A binder to this site on a DUF309 domain-containing protein from Deinococcus has to fit a chemically mixed surface, where exposed aromatic and aliphatic side chains lie among histidines, charges and loop backbone. Covering the nonpolar groups risks stripping water from their polar neighbours, which then need other partners.

The target sequence: MQERLKKGILLFNARQYWEAHEAWEELWMQATGDDRKALSVLILFAAAMHKRWVHGSLTHRNFHKAQRHLNEIPCLFEGINLCSLKETVWQALSDPEVTPEIPLD

The starting binder, a nanobody: QVQLVESGGGLVQAGGSLRLSCAASGSISSISLIGWYRQAPGKQRELVATISGDGSPLYADSVKGRFTISRDNAKNTVYLQMNSLKPEDTAVYYCRHQEVVGGRYYSYWGQGTQVTVSS

Numbering is sequential along each chain, not by an antibody scheme. Edits are always to the binder, and target residues are labelled as such. All structures and outcomes are computed estimates, still to be confirmed by experiment.

### Variant 1: positions 58 and 96

The edits are L to R at position 58 in CDR2 and R to Q at position 96 in CDR3. L58 rests against target H60, F63, H64 and W90, while R96 hydrogen-bonds to the target S94 backbone and pairs with target D95. The predicted effect on binding is strongly negative. No reliable pose emerges. Placing a charge among aromatic rings and removing a salt bridge could each be costly.

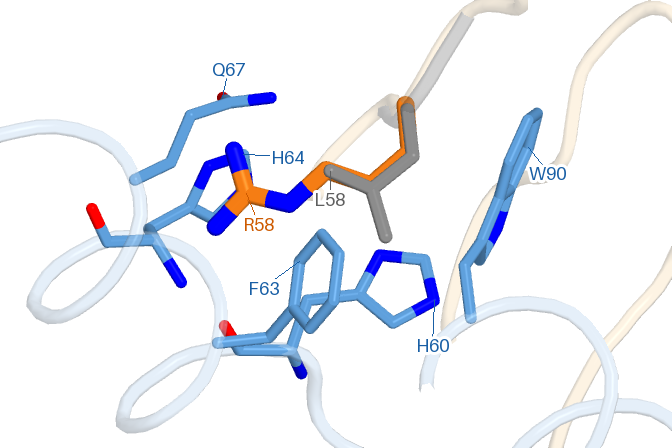
L to R at position 58, overlaid on the lead's pose near target F63, H64 and W90, with the old side chain gray, the new one orange and target residues blue. The close-ups each come from a single predicted structure, whose polar contacts are dashed; some don't hold up in repeat predictions, and the text doesn't count them.

### Variant 2: positions 56 and 58

S to I at position 56 accompanies L to N at position 58. In CDR2, S56 hydrogen-bonds to target H60 and H64, beside the aromatic patch that L58 covers. With these edits, engagement will likely be severely impaired. The binder cannot be placed with confidence, so this particular pairing may not replace the contacts it gives up.

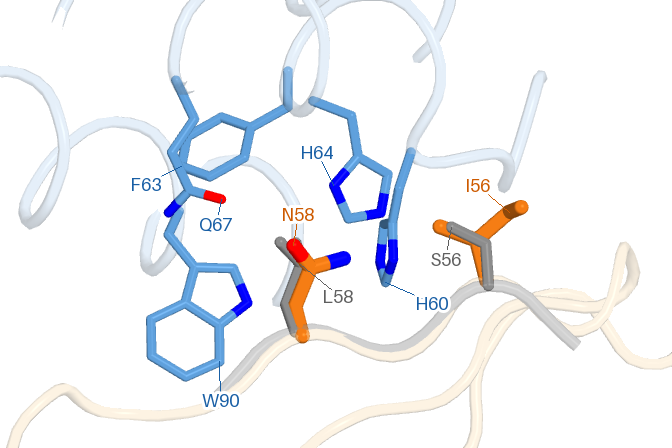
S to I at position 56 and L to N at position 58, overlaid near target H60, H64 and W90.

### Variant 3: positions 57 and 98

This variant changes P to A at position 57, whose backbone bonds to target H64, and Q to F at position 98, which lies against target S94 and bonds to its backbone. The computed advantage goes to the current lead by a wide margin. The pose becomes uncertain, perhaps because alanine loosens CDR2 or because phenylalanine cannot supply glutamine's hydrogen bond.

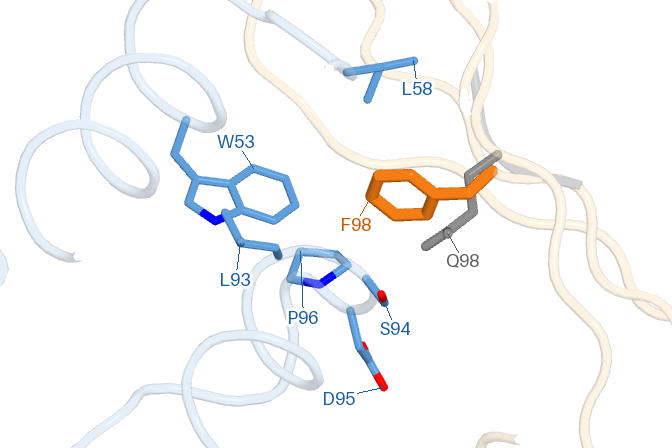
Q to F at position 98, overlaid near target L58, S94 and P96.

### Variant 4: positions 32 and 105

The edits are S to G at position 32 in CDR1, which grazes target L58, and Y to F at position 105 in CDR3, which leans on target W53. The variant is predicted to bind tighter and becomes the current lead. G32 stays marginal, while F105 contacts target R52, W53, G56 and L58. Without its hydroxyl the ring may settle more closely, though the glycine could also contribute.

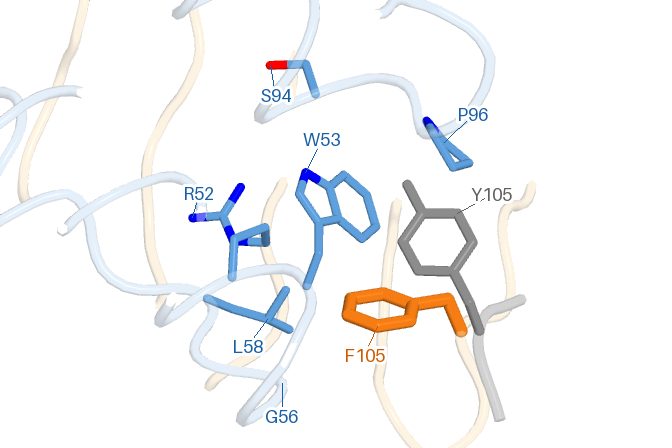
Y to F at position 105, with target R52, W53, G56 and L58.

### Variant 5: positions 31, 105 and 107

Here I to D at position 31 joins F to S at position 105 and S to Y at position 107. I31 only brushes target L58, F105 lies around target W53, and S107 has no lasting contact. The edits improve predicted binding, and all are carried forward.

S105 and Y107 both hydrogen-bond to target R52, and D31 remains peripheral. Q98 gains packing against target L58, while S56 loses its hydrogen bonds and binder L58 leaves target H60. Hydroxyl partners for the arginine plausibly offset the lost ring, so an aromatic residue at 105 appears dispensable.

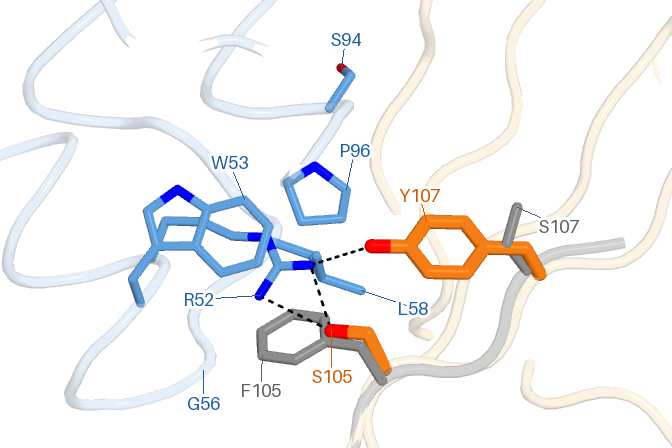
F to S at position 105 and S to Y at position 107, with target R52, W53 and P96.

### Variant 6: positions 32, 53 and 100

The edits are G to N at position 32, G to S at position 53 and V to A at position 100. G32 skims target L58, G53 has no steady partner, and V100 covers target G56 and L58. The modelled interface weakens. N32 and S53 add no contact, and A100 reaches only target L58. Reduced nonpolar coverage is one possible cause, and the loss of flexible glycines is another.

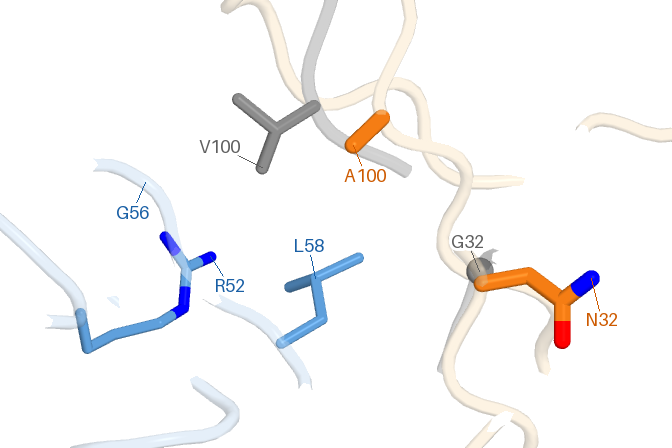
V to A at position 100 and G to N at position 32, with target G56 and L58.

### Variant 7: positions 52, 96 and 107

This variant combines S to Q at position 52, R to K at position 96 and Y to S at position 107. S52 lightly touches target L58 and T59, R96 bonds to the target S94 backbone, and Y107 bonds to target R52. The computed effect on binding is strongly negative, with no dependable pose. Lysine keeps the charge but lacks arginine's bonding geometry, while serine lacks tyrosine's reach and glutamine may crowd the target loop.

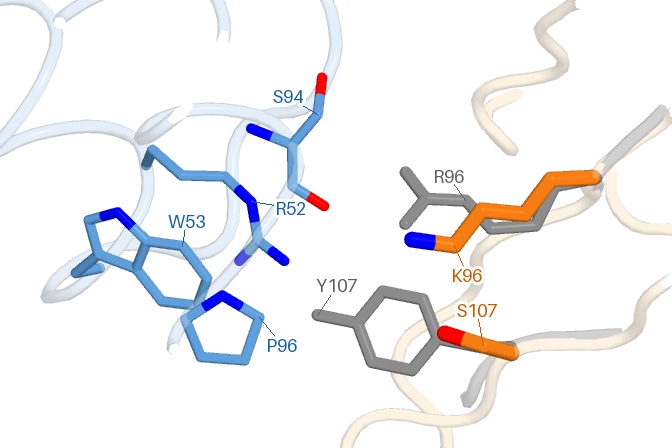
Y to S at position 107 and R to K at position 96, overlaid near target R52 and S94.

### Variant 8: positions 32, 50 and 58

G to N at position 32 comes with T to A at position 50 and L to K at position 58. G32 is peripheral, T50 both touches and hydrogen-bonds to target W90, and L58 covers target F63, H64 and W90. Engagement is expected to be greatly impaired. No clear binding mode remains, possibly because the tryptophan loses a hydroxyl partner and gains a charged neighbour.

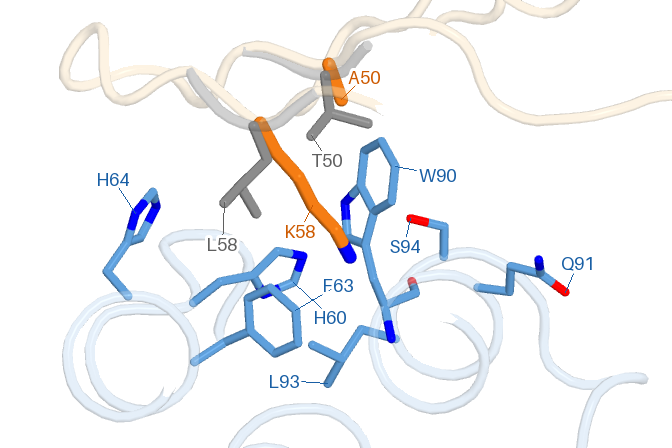
L to K at position 58 and T to A at position 50, overlaid near target F63, H64 and W90.

### Variant 9: positions 56 and 98

The edits are S to L at position 56, now only grazing target H64, and Q to F at position 98, which rests on target L58. The predicted advantage lies with the current lead.

L56 contacts target H60, R61 and H64 and bonds to H60 through its own backbone. F98 reaches target L58, S94 and P96. Other contacts form, but V100 leaves target G56 and Y107 loses target R52. The bulky ring may displace CDR3, although the contacts alone do not explain the decline.

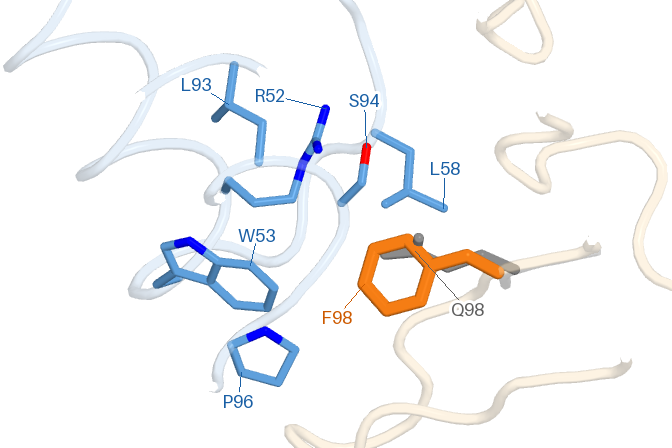
Q to F at position 98, with target L58, S94 and P96.

### Variant 10: positions 31, 50 and 58

This variant takes D to G at position 31, T to V at position 50 and L to K at position 58. D31 sits at the edge near target L58, while binder T50 and L58 share target W90. It is predicted to bind far more weakly, and its placement is unresolved. Valine keeps threonine's shape without the hydroxyl, but the accompanying edits prevent a clean test of that hydrogen bond.

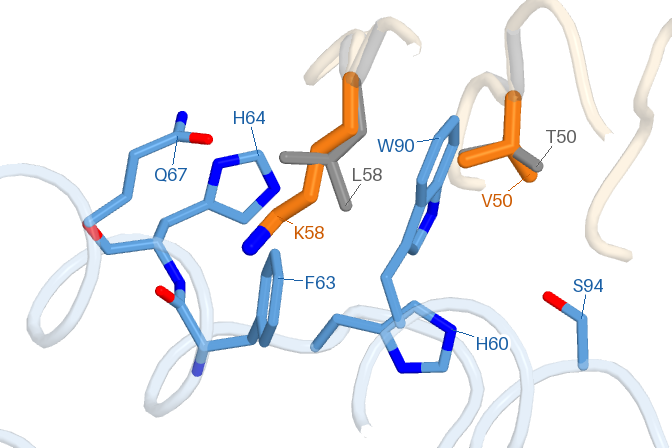
L to K at position 58 and T to V at position 50, overlaid near target F63 and W90.

### Variant 11: positions 32 and 58

G to N at position 32 is paired with L to N at position 58. G32 hardly meets the target, whereas L58 lies against target F63, H64 and W90. The pair sharply weakens predicted binding and yields no trustworthy pose. The small amide may leave the patch underfilled in this setting, or CDR1 may need its glycine.

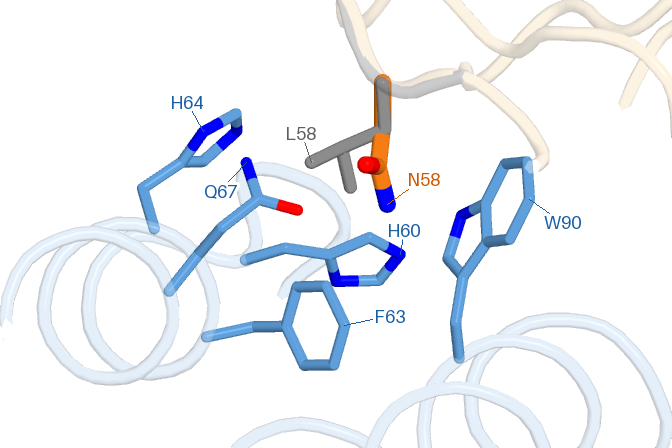
L to N at position 58, overlaid near target F63, H64, Q67 and W90.

### Variant 12: positions 32, 50 and 58

The edits are G to A at position 32, T to L at position 50 and L to I at position 58, altering the marginal glycine and two residues that touch target W90. The modelled interface is much weaker, with no settled pose. All the replacements are nonpolar, which suggests that hydrophobicity cannot substitute for shape or for the T50 hydroxyl.

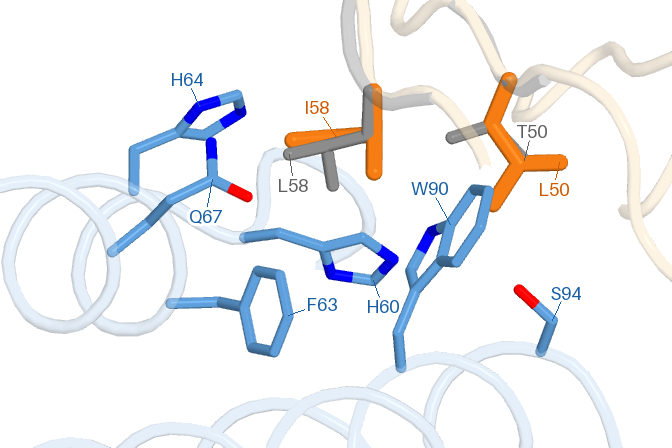
L to I at position 58 and T to L at position 50, overlaid near target F63 and W90.

### Variant 13: positions 58 and 105

L to F at position 58 accompanies S to G at position 105. L58 occupies the target's aromatic patch, and S105 bonds to target R52. The predicted effect is strongly negative, leaving the complex ill defined. A rigid ring may not fit the patch, and glycine has no side chain to offer the arginine.

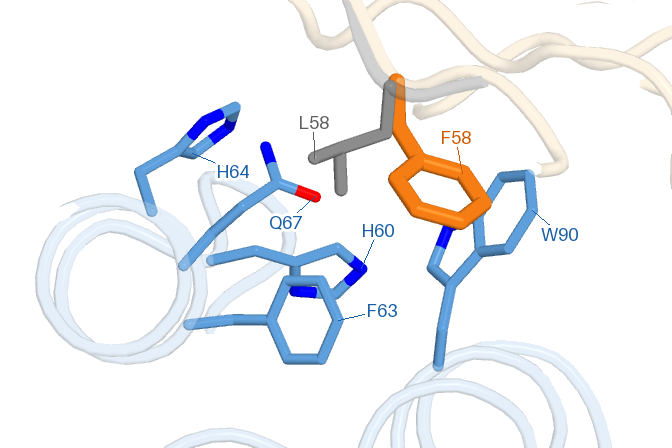
L to F at position 58, overlaid near target F63, H64 and W90.

### Variant 14: positions 56 and 58

The edits are S to L at position 56, which skims target H64, and L to N at position 58, which covers target F63, H64 and W90. Engagement will likely be greatly enhanced, and the variant becomes the current lead.

L56 lies across target H60, R61 and H64, while N58 hydrogen-bonds to target Q67 and retains contact with W90. Framework Y37 gains a bond to target D95, L47 reaches target Q91, and L33 moves from target H60 to S94. Y107 loses its bond to target R52.

Leucine at 56 seems to take over nonpolar coverage, freeing position 58 for a polar role. Each edit appeared earlier in unfavorable variants with other partners, so the gain may depend on their combination.

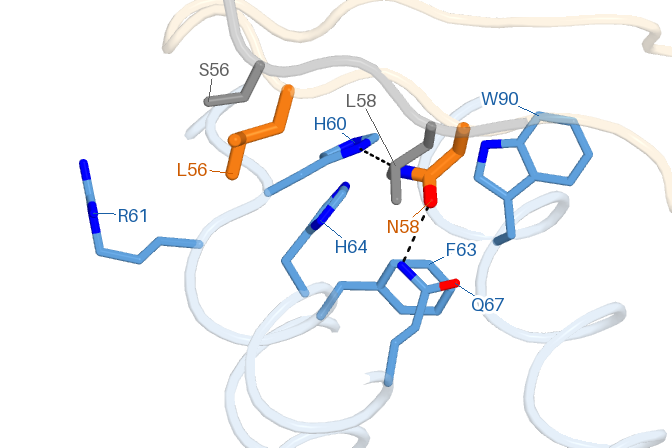
S to L at position 56 and L to N at position 58, with target H60, R61, H64, Q67 and W90.

### Variant 15: positions 52 and 101

This variant changes S to T at position 52, now against target T59 and H60, and V to S at position 101, which has no steady contact. The computed comparison is roughly a tie, and the lead is retained. T52 keeps the same partners and S101 stays free. Despite nearby shifts, including loss of the backbone bond between G53 and target L58, the extra methyl appears tolerated.

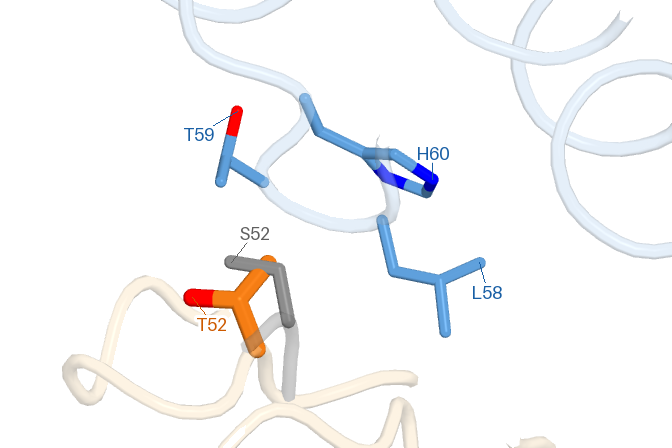
S to T at position 52, with target L58, T59 and H60.

### Variant 16: positions 32 and 98

G to N at the peripheral position 32 joins Q to V at position 98. Q98 now touches target L58 and hydrogen-bonds to target R52 and the S94 backbone. The variant is predicted to bind more weakly. N32 remains marginal, V98 keeps only the packing, and G53 and D54 lose their bonds to the target backbone. New bonds from D31 and Y107 apparently do not compensate. Losing glutamine's amide is a plausible cause, but N32 has also appeared only in poorer variants.

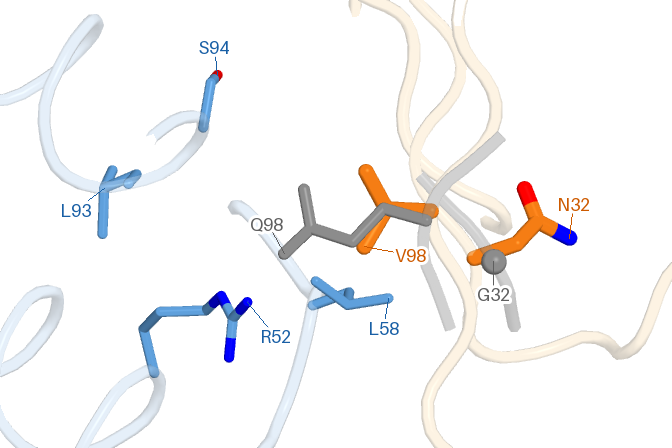
Q to V at position 98 and G to N at position 32, with target R52, L58 and S94.

### Variant 17: positions 53 and 100

The edits are G to Y at position 53, which shares a backbone hydrogen bond with target L58, and V to M at position 100, which covers target G56 and L58. They greatly weaken predicted binding, and no credible pose is found. Either larger side chain could obstruct close approach to this loop.

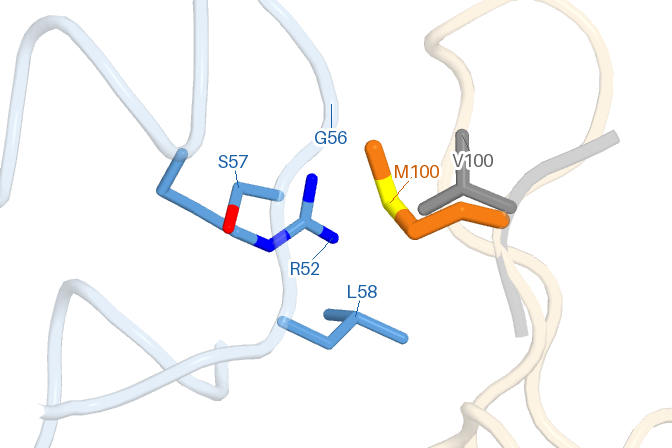
V to M at position 100, overlaid near target G56, S57 and L58.

### Variant 18: positions 54, 56 and 58

This variant makes D to N at position 54, L to P at position 56 and N to D at position 58. D54 bonds to the target H60 and R61 backbone, L56 covers target H60, R61 and H64, and N58 bonds to target Q67. The modelled interface is far weaker and its geometry uncertain. Proline may distort CDR2, and the negative charge moves from a likely backbone anchor to a place beside target W90.

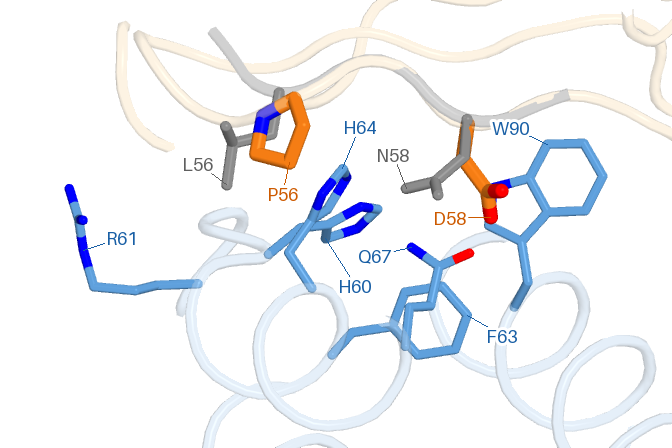
N to D at position 58 and L to P at position 56, overlaid near target H64, Q67 and W90.

### Variant 19: positions 50 and 96

T to M at position 50 accompanies R to K at position 96. T50 bonds to target W90, and R96 engages the target S94 backbone and D95. The predicted effect on binding is strongly negative. M50 touches target W90 and S94 without a hydrogen bond, and K96 keeps the backbone bond but not the salt bridge. Y37 also loses target D95. Added packing apparently cannot repay these polar losses.

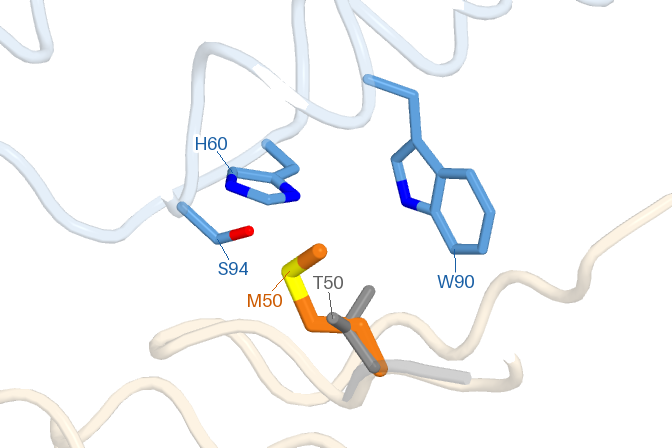
T to M at position 50, with target H60, W90 and S94.

### What the target wants

The best design is variant 14, with a confidently modelled interface and far better predicted binding than the start. It carries D31, G32, L56, N58, S105 and Y107.

Its sequence: QVQLVESGGGLVQAGGSLRLSCAASGSISSDGLIGWYRQAPGKQRELVATISGDGLPNYADSVKGRFTISRDNAKNTVYLQMNSLKPEDTAVYYCRHQEVVGGRSYYYWGQGTQVTVSS

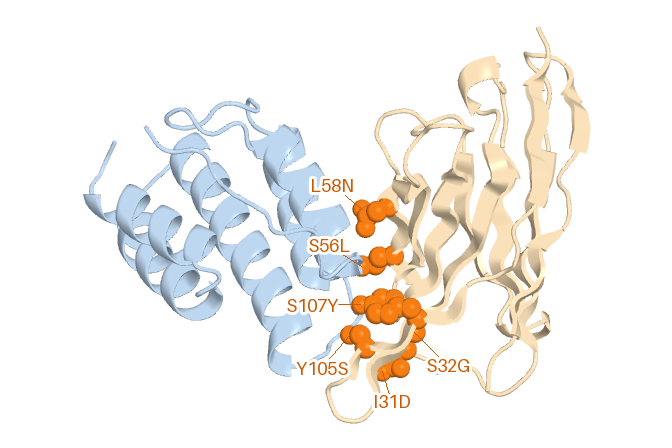
The final complex, with the target pale blue, the binder pale orange and side chains differing from the start as orange spheres.

Because edits always came in groups, preferences at single positions remain inferences. The predictions favor surrounding target W90 with L47, A60 and a hydrogen-bonding threonine at 50. They favor leucine at 56, over target H60, R61 and H64, together with asparagine at 58, facing target Q67. Along the target loop from G56 to R61, they favor close-fitting residues: serine or threonine at 52, glycine at 53, aspartate at 54 and valine at 100.

Around target R52, S94 and D95, the preferred side chains are polar: arginine at 96, glutamine at 98, serine at 105 and tyrosine at 37. Y107 ends up against target P96. Binder D61 and K64 remain near like charges on target E87 and K86, and were never varied.

The predictions argue against charged residues at 58, nonpolar replacements at 50 or 98, lysine or glutamine at 96, added bulk at 53 or 100, and replacing the glycine at 32. Positions 56 and 58 are best chosen as a pair.